# A nanobody against a DIX domain

How does a binder hold on to a surface where aromatic rings lie among acidic and basic side chains? Burying nonpolar surface can pay, but burying an unpartnered charge is costly, and backbone hydrogen bonds demand precise alignment. Here a nanobody meets that problem on a DIX domain-containing protein from Bilateria. All structures and binding effects described are computational predictions, not measurements.

Target sequence: MGSETEVTYFFCGEEIPYRRRMKTHSLTLGHFKEQLRKKGHYRYYFKRASDEFQCGAVFEEVLDDSSVLPRYQGKILGKVERMD

Starting nanobody: EVQLAESGGGLVEPGGSLRLSCAASGRTISDMIMGWGRQAPGKQRELVATISYDGDTSYVDSVKGRFTISRDNAKNTVYLQMNSLKPEDTAVYYCNAGWFDGDGDGFRSWGQGTQVTVSS

Predicted starting complex, target first:
Amino acid sequence: MGSETEVTYFFCGEEIPYRRRMKTHSLTLGHFKEQLRKKGHYRYYFKRASDEFQCGAVFEEVLDDSSVLPRYQGKILGKVERMD
Amino acid sequence: EVQLAESGGGLVEPGGSLRLSCAASGRTISDMIMGWGRQAPGKQRELVATISYDGDTSYVDSVKGRFTISRDNAKNTVYLQMNSLKPEDTAVYYCNAGWFDGDGDGFRSWGQGTQVTVSS
């Protein structure tokens, strides 16, 4: 019995998001980066609940490959931006 | 795409002072909510201080009266003056920036951090 986690993310301002299902319950940034398979340096933002913003959520940058990705309303929602 | 570079960390004796700097590049900070967080080994990152684009400040109770956040928009830099330092202030200190994009989504980015160690 395996658990799967779905990640939805926008890549570098593209309008149509990507959706990936991965065989892990505790998906880390490192796991996500392995599946991305894109050359270059990127910044990774994932949505989480936040009291600091009016809408109650923020796209927070995740830096550490060992960090488990934050979830918002049970989903992993990301934005990947090129580092320039 | 703001980039944040912290400096000013180091080793200091209890009761001492340090001034941290956060130099921002890539974008001006004049319309951003700026702040500092810290993370001690084995602990969650905690908010320390924030300063809004109009200068209002907020502090966690454990640093009130000892730490002062300030901003210099002309230099695109934020500071954290830390006085009366205690061993429990030992942590990596991270600058952060918060902003909204054109669609109204909030974003928060962090710098790479600067180590502060308070030890006798």
């Amino acid at each position: 019995m395996g658990s799967e986690t779905e990640v939805t993310y926008f890549f570098c301002g593209e309008e149509i998001p990507y959706r990936r299902r991965m065989k892990t319950h505790s998906l880390t940034l490192g796991h996500f980066k392995e599946q991305l398979r894109k050359k270059g340096h990127y910044r990774y933002y994932f949505k989480r609940a936040s009291d600091e913003f009016q809408c109650g959520a923020v796209f927070e940058e995740v830096l550490d490959d060992s960090s488990v990705l934050p979830r918002y309303q049970g989903k992993i929602l990301g934005k990947v931006e090129r580092m320039d | 795409e703001v980039q944040l570079a912290e400096s000013g960390g180091g080793l200091v004796e209890p009761g001492g002072s340090l001034r941290l700097s956060c130099a921002a590049s890539g974008r001006t900070i004049s319309d951003m909510i700026m702040g500092w967080g810290r993370q001690a080994p084995g602990k969650q990152r905690e908010l320390v201080a924030t300063i809004s684009y109009d200068g209002d400040t907020s502090y966690v109770d454990s640093v009130k009266g000892r730490f002062t956040i300030s901003r210099d928009n002309a230099k695109n830099t934020v500071y954290l003056q830390m006085n009366s330092l205690k061993p429990e202030d030992t942590a990596v200190y991270y600058c952060n920036a918060g902003w909204f994009d054109g669609d109204g989504d909030g974003f928060r980015s962090w710098g790479q951090g600067t180590q502060v160690t308070v030890s006798s």

Numbering runs sequentially along each chain, without an antibody scheme. Each step alters the incumbent, the best design so far, and is compared with it.

## CDR3 along the target's strands

Would changing the binder's phenylalanine 107 to arginine loosen its grip? Yes, the predicted grip is far weaker, and the incumbent stays. Phe107, in the CDR3 loop, rests against the target's Tyr45, Phe59 and Lys79, whereas the variant finds no reliable placement. Arginine probably suffers both from lacking the ring and from bringing positive charge near that lysine.

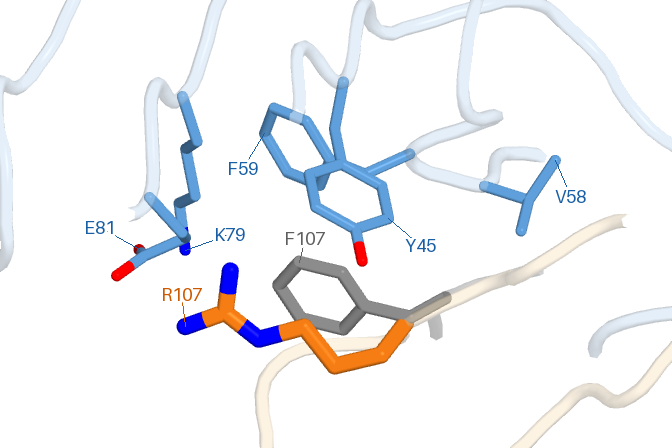
Phenylalanine 107 to arginine, overlaid on the earlier pose, with the old side chain gray, the new one orange and the target's Tyr45, Phe59 and Lys79 blue. In every panel, a dashed line is a polar contact in that particular model; the description keeps to bonds found in a majority of the models.

Does changing phenylalanine 100 to proline increase binding, decrease it or leave it unchanged? Predicted binding decreases sharply. This CDR3 ring lies against the target's Phe53, and with proline the complex is uncertain. Proline removes the aromatic surface and restricts the backbone, either of which could matter.

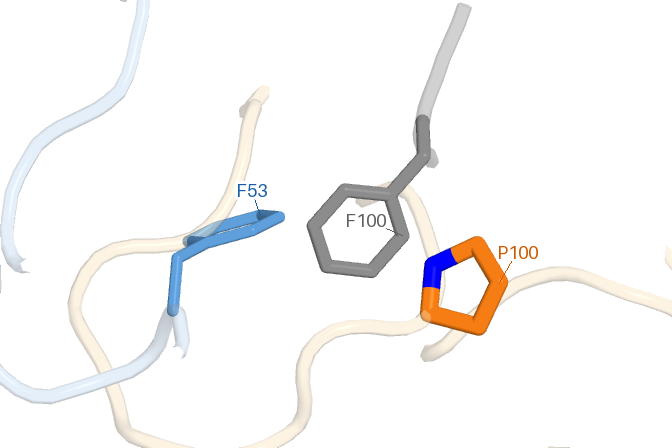
Phenylalanine 100 to proline, overlaid on the earlier pose, near the target's Phe53.

Is there any benefit from serine 109 to leucine? None; it is a large predicted liability. The binder's Ser109, also in CDR3, hydrogen-bonds to the target's Tyr45 and Glu61. The variant has no convincing binding mode, plausibly because leucine is bulkier and has no hydroxyl to offer them.

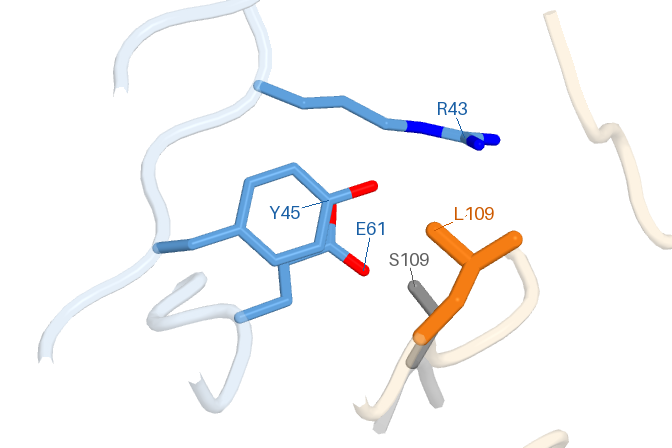
Serine 109 to leucine, beside the target's Arg43, Tyr45 and Glu61.

Would aspartate 105 to tryptophan cost the binder grip? Yes, its modelled grip loosens. Asp105 in CDR3 touches the target's Phe59 and forms a salt bridge with its Lys79. Tryptophan cannot keep that charge pairing, which may be why the variant's position on the target becomes doubtful.

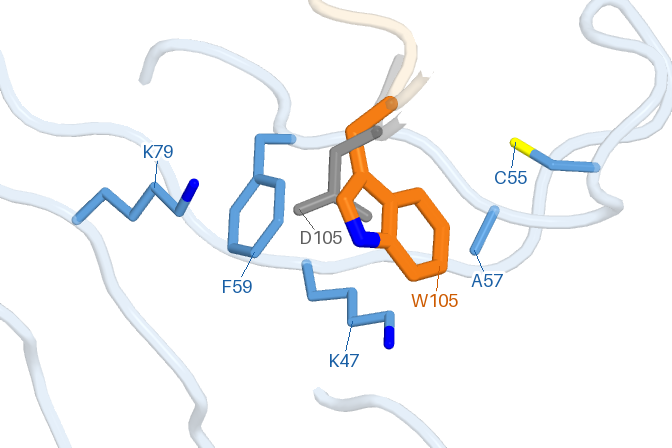
Aspartate 105 to tryptophan, with the target's Lys47, Phe59 and Lys79.

Does binding rise, fall or hold with arginine 108 to glycine? It is predicted to fall steeply. The binder's Arg108, in CDR3, forms a salt bridge with the target's Glu52 and backbone hydrogen bonds with its Phe59 and Glu61. No dependable complex emerges with glycine, which has no side chain and may leave this strand-like stretch too flexible.

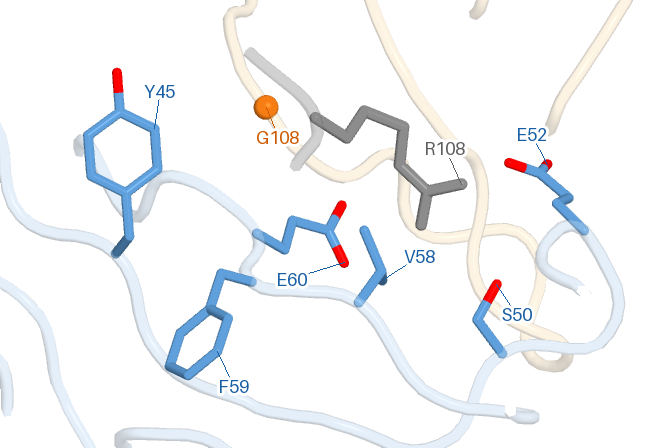
Arginine 108 to glycine, overlaid on the earlier pose, near the target's Glu52, Val58, Phe59 and Glu60.

Is anything gained from glycine 106 to threonine? No, predicted binding is worse, so the starting design remains the incumbent. Gly106 in CDR3 bonds backbone to backbone with the target's Phe59, while the variant cannot be placed with confidence. A branched side chain may crowd this close approach or disfavor the required backbone shape.

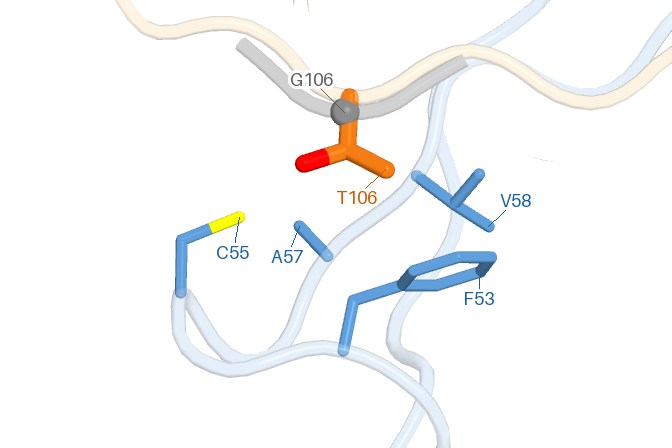
Glycine 106 to threonine, near the target's Phe53, Cys55, Ala57 and Val58.

## Position 108 and the loop's aromatic residues

Would the binder lose grip with arginine 108 to leucine? No, its predicted grip tightens, and this variant becomes the incumbent. The salt bridge to the target's Glu52 disappears, but the backbone bonds to its Phe59 and Glu61 persist, and leucine settles against its Glu60. Even glutamate has a nonpolar stem, and covering it may be worth more than a charge pair that competes with water.

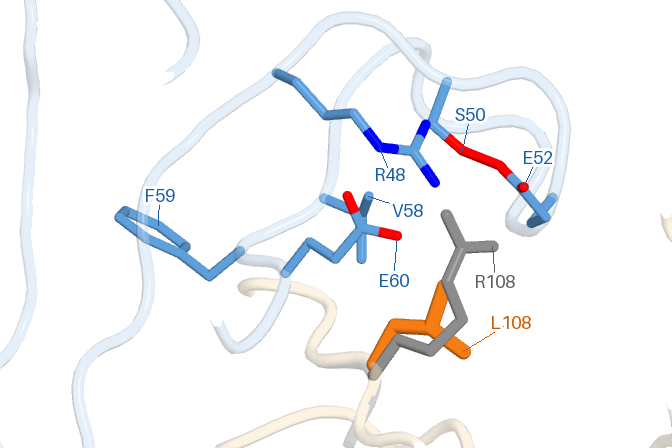
Arginine 108 to leucine, among the target's Glu52, Val58, Phe59 and Glu60.

Is binding increased, decreased or unchanged by leucine 108 to asparagine? It is decreased in the prediction. Asparagine keeps the backbone bonds and touches the target's Phe53 and Val58 as well as Glu60. The binder's Trp110 gains packing against the target's Glu60, while its Phe100 loses the target's Phe53. A polar amide probably suits these nonpolar neighbors less well than leucine, which stays.

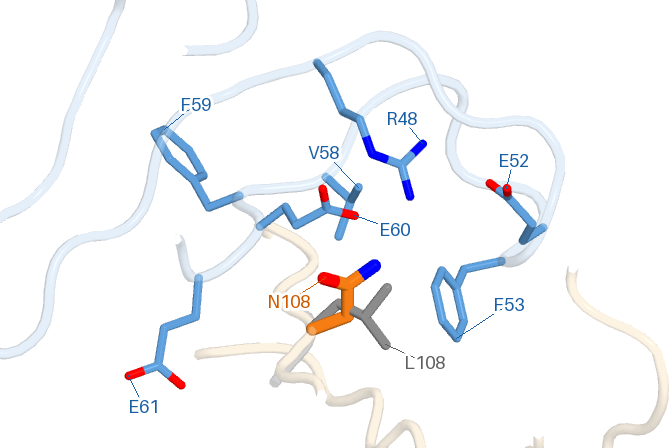
Leucine 108 to asparagine, with the target's Phe53, Val58 and Glu60.

Does phenylalanine 107 to alanine bring any benefit? None; the predicted penalty is severe. A methyl group replaces the ring lying against the target's Tyr45, Phe59 and Lys79, and no trustworthy pose remains. Since alanine adds no charge, losing the ring seems sufficient to do the damage.

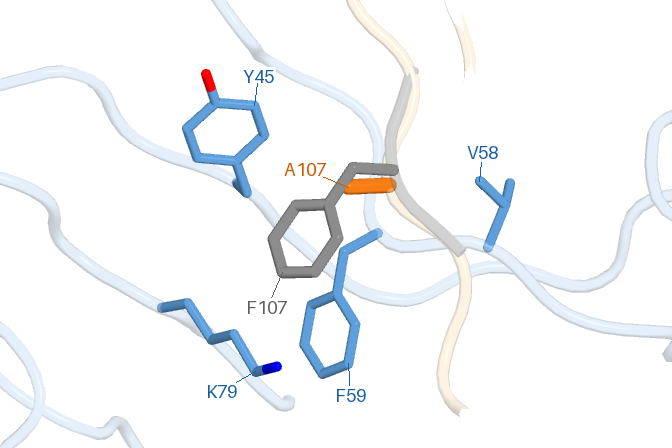
Phenylalanine 107 to alanine, facing the target's Tyr45, Phe59 and Lys79.

Would phenylalanine 100 to tyrosine weaken the hold? No, the computed hold is about the same, and the incumbent is kept. In that design, Phe100 contacts the target's Phe53 and Cys55, while tyrosine contacts only Phe53. The ring seems to do the work, with the hydroxyl offering no evident advantage.

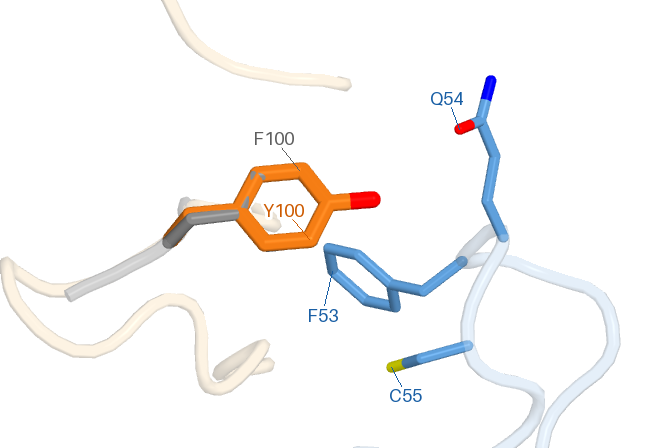
Tyrosine in place of phenylalanine 100, beside the target's Phe53, Gln54 and Cys55.

Which way, if any, does tryptophan 99 to isoleucine move binding? Far downward, by prediction. Trp99 in CDR3 only grazes the target's Tyr45 and Phe53, and isoleucine makes no lasting contact. Elsewhere, the binder's Asp101 and Asp105 lose their salt bridges to the target's Lys79, and its Ser109 loses the bond to the target's Glu61. The binder's Asp105 pairs with the target's Lys47 instead, and its Gly106 gains a backbone bond to the target's Ala57. These shifts suggest that tryptophan holds the loop in shape.

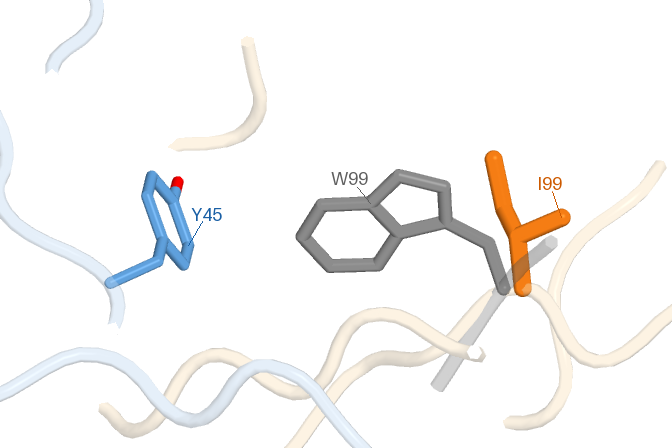
Tryptophan 99 to isoleucine, near the target's Tyr45.

Is there a benefit in leucine 108 to tryptophan? No, it is a predicted liability, and leucine remains. Tryptophan preserves the backbone bonds and reaches the target's Phe53 and Val58 in addition to Glu60. The contacts alone do not explain the loss, though the large, rigid ring may fit awkwardly.

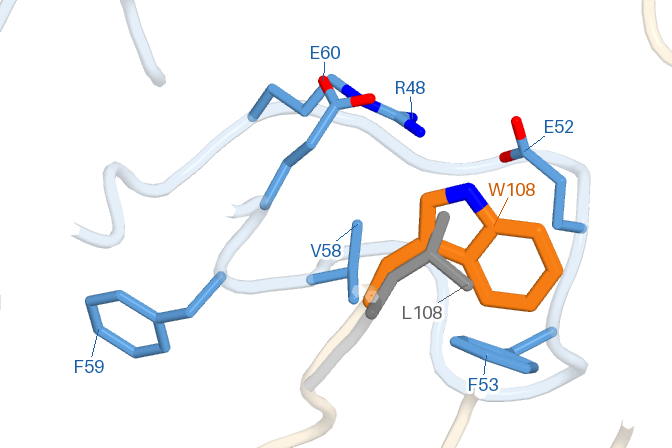
Leucine 108 to tryptophan, among the target's Arg48, Phe53, Val58 and Glu60.

## Around the target's Phe53

Would glycine 98 to leucine make the binder's grip slip? No, it is predicted to tighten, and the replacement joins Leu108 in a new incumbent. Gly98 in CDR3 hardly reaches the target's Phe53, but leucine sits against it. The binder's framework Leu47 also meets that ring as its Phe100 lets go, and its Leu108 gains the target's Val58. The added side chain appears to complete a hydrophobic cluster.

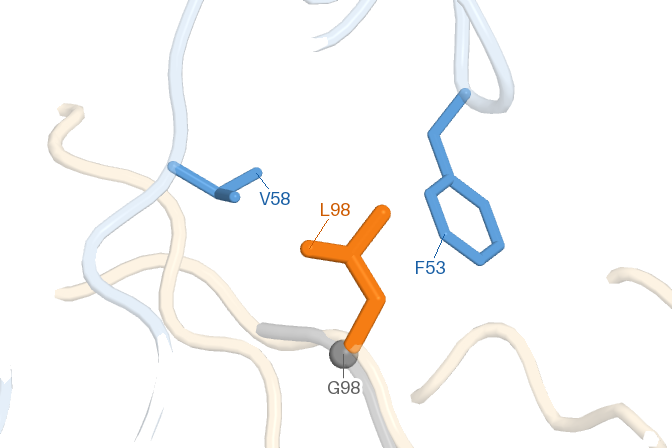
Glycine 98 to leucine, next to the target's Phe53 and Val58.

Does phenylalanine 100 to alanine raise binding, lower it or leave it alone? It lowers predicted binding, so phenylalanine stays. The ring now rests on the target's Cys55, and alanine makes no persistent contact. Together with the proline and tyrosine results, this suggests that an aromatic side chain is useful here.

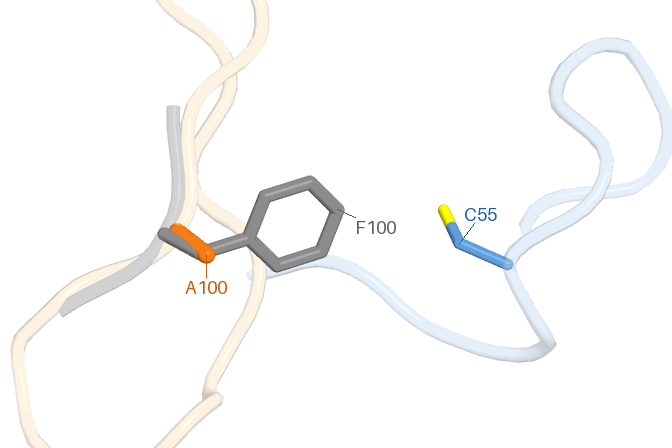
Phenylalanine 100 to alanine, near the target's Cys55.

Does the binder benefit from leucine 108 to glutamine? No, the modelled harm is large. In the incumbent, Leu108 nestles against the target's Phe53, Val58 and Glu60. Glutamine keeps the backbone bonds but exchanges that packing for a hydrogen bond to the target's Arg48, apparently a poor trade.

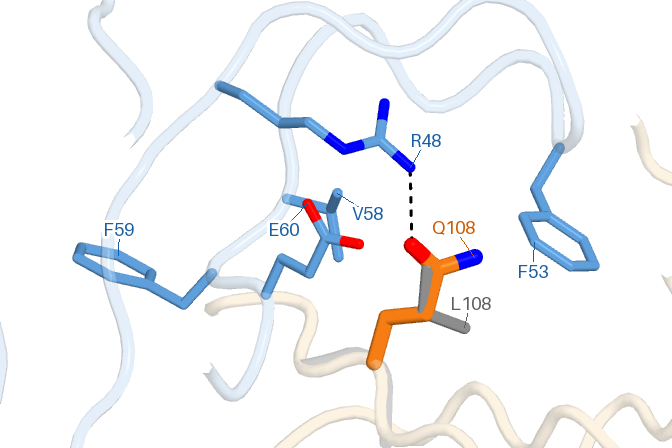
Leucine 108 to glutamine, with the target's Arg48, Phe53, Val58 and Glu60.

Would changing leucine 108 to arginine in this design loosen the grip? Yes, greatly, in the prediction, and the incumbent stands. The salt bridge to the target's Glu52 returns and the backbone bonds hold, but leucine's packing is gone. The binder's Leu47 and Phe100 also lose the target's Phe53 and Cys55, respectively. Arginine seems to unsettle the surrounding cluster.

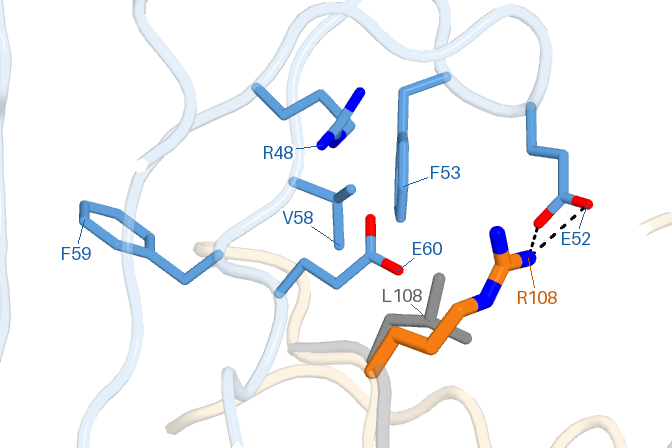
Leucine 108 to arginine, among the target's Glu52, Phe53, Val58 and Glu60.

## The whole interface

The best design carries arginine 108 to leucine and glycine 98 to leucine. It is predicted to bind far better than the start, with moderate confidence in the modelled interface.

Final nanobody: EVQLAESGGGLVEPGGSLRLSCAASGRTISDMIMGWGRQAPGKQRELVATISYDGDTSYVDSVKGRFTISRDNAKNTVYLQMNSLKPEDTAVYYCNALWFDGDGDGFLSWGQGTQVTVSS

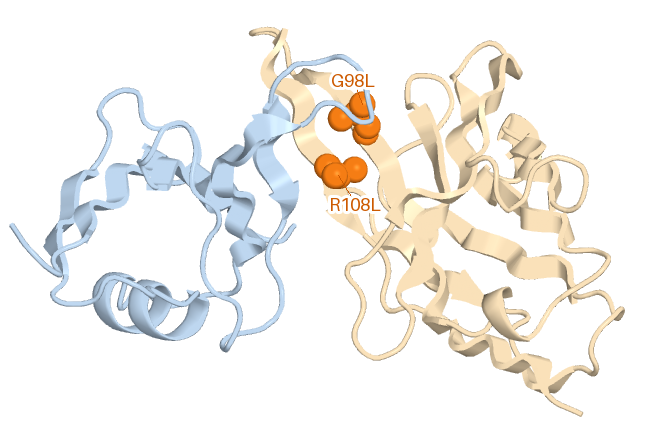
The final complex, with the target pale blue, the binder pale orange and the changed side chains as orange spheres.

The predictions favor a CDR3 that pairs its backbone with the target's Phe59 and Glu61 and sets nonpolar side chains around the target's Phe53 and Val58. Leucine suits binder positions 98 and 108, with the binder's Ile33 and Leu47 also touching the target's Phe53. At 108, glycine, arginine, the polar amides and bulky tryptophan all fare worse.

On the binder, they also favor phenylalanine at 107, tryptophan at 99, and phenylalanine or tyrosine at 100. Glycine fits at 106, aspartate at 105 pairs with the target's Lys79, and serine at 109 bonds to the target's Glu61. The binder's Val2, Asp101 and Trp110 contact the target's Arg43, Lys79 and Glu60, respectively, but go untested. The changes to avoid are removing the aromatic rings, adding bulk at 106 or 109, dropping the acid at 105, and trading packing at 108 for a salt bridge or hydrogen bond.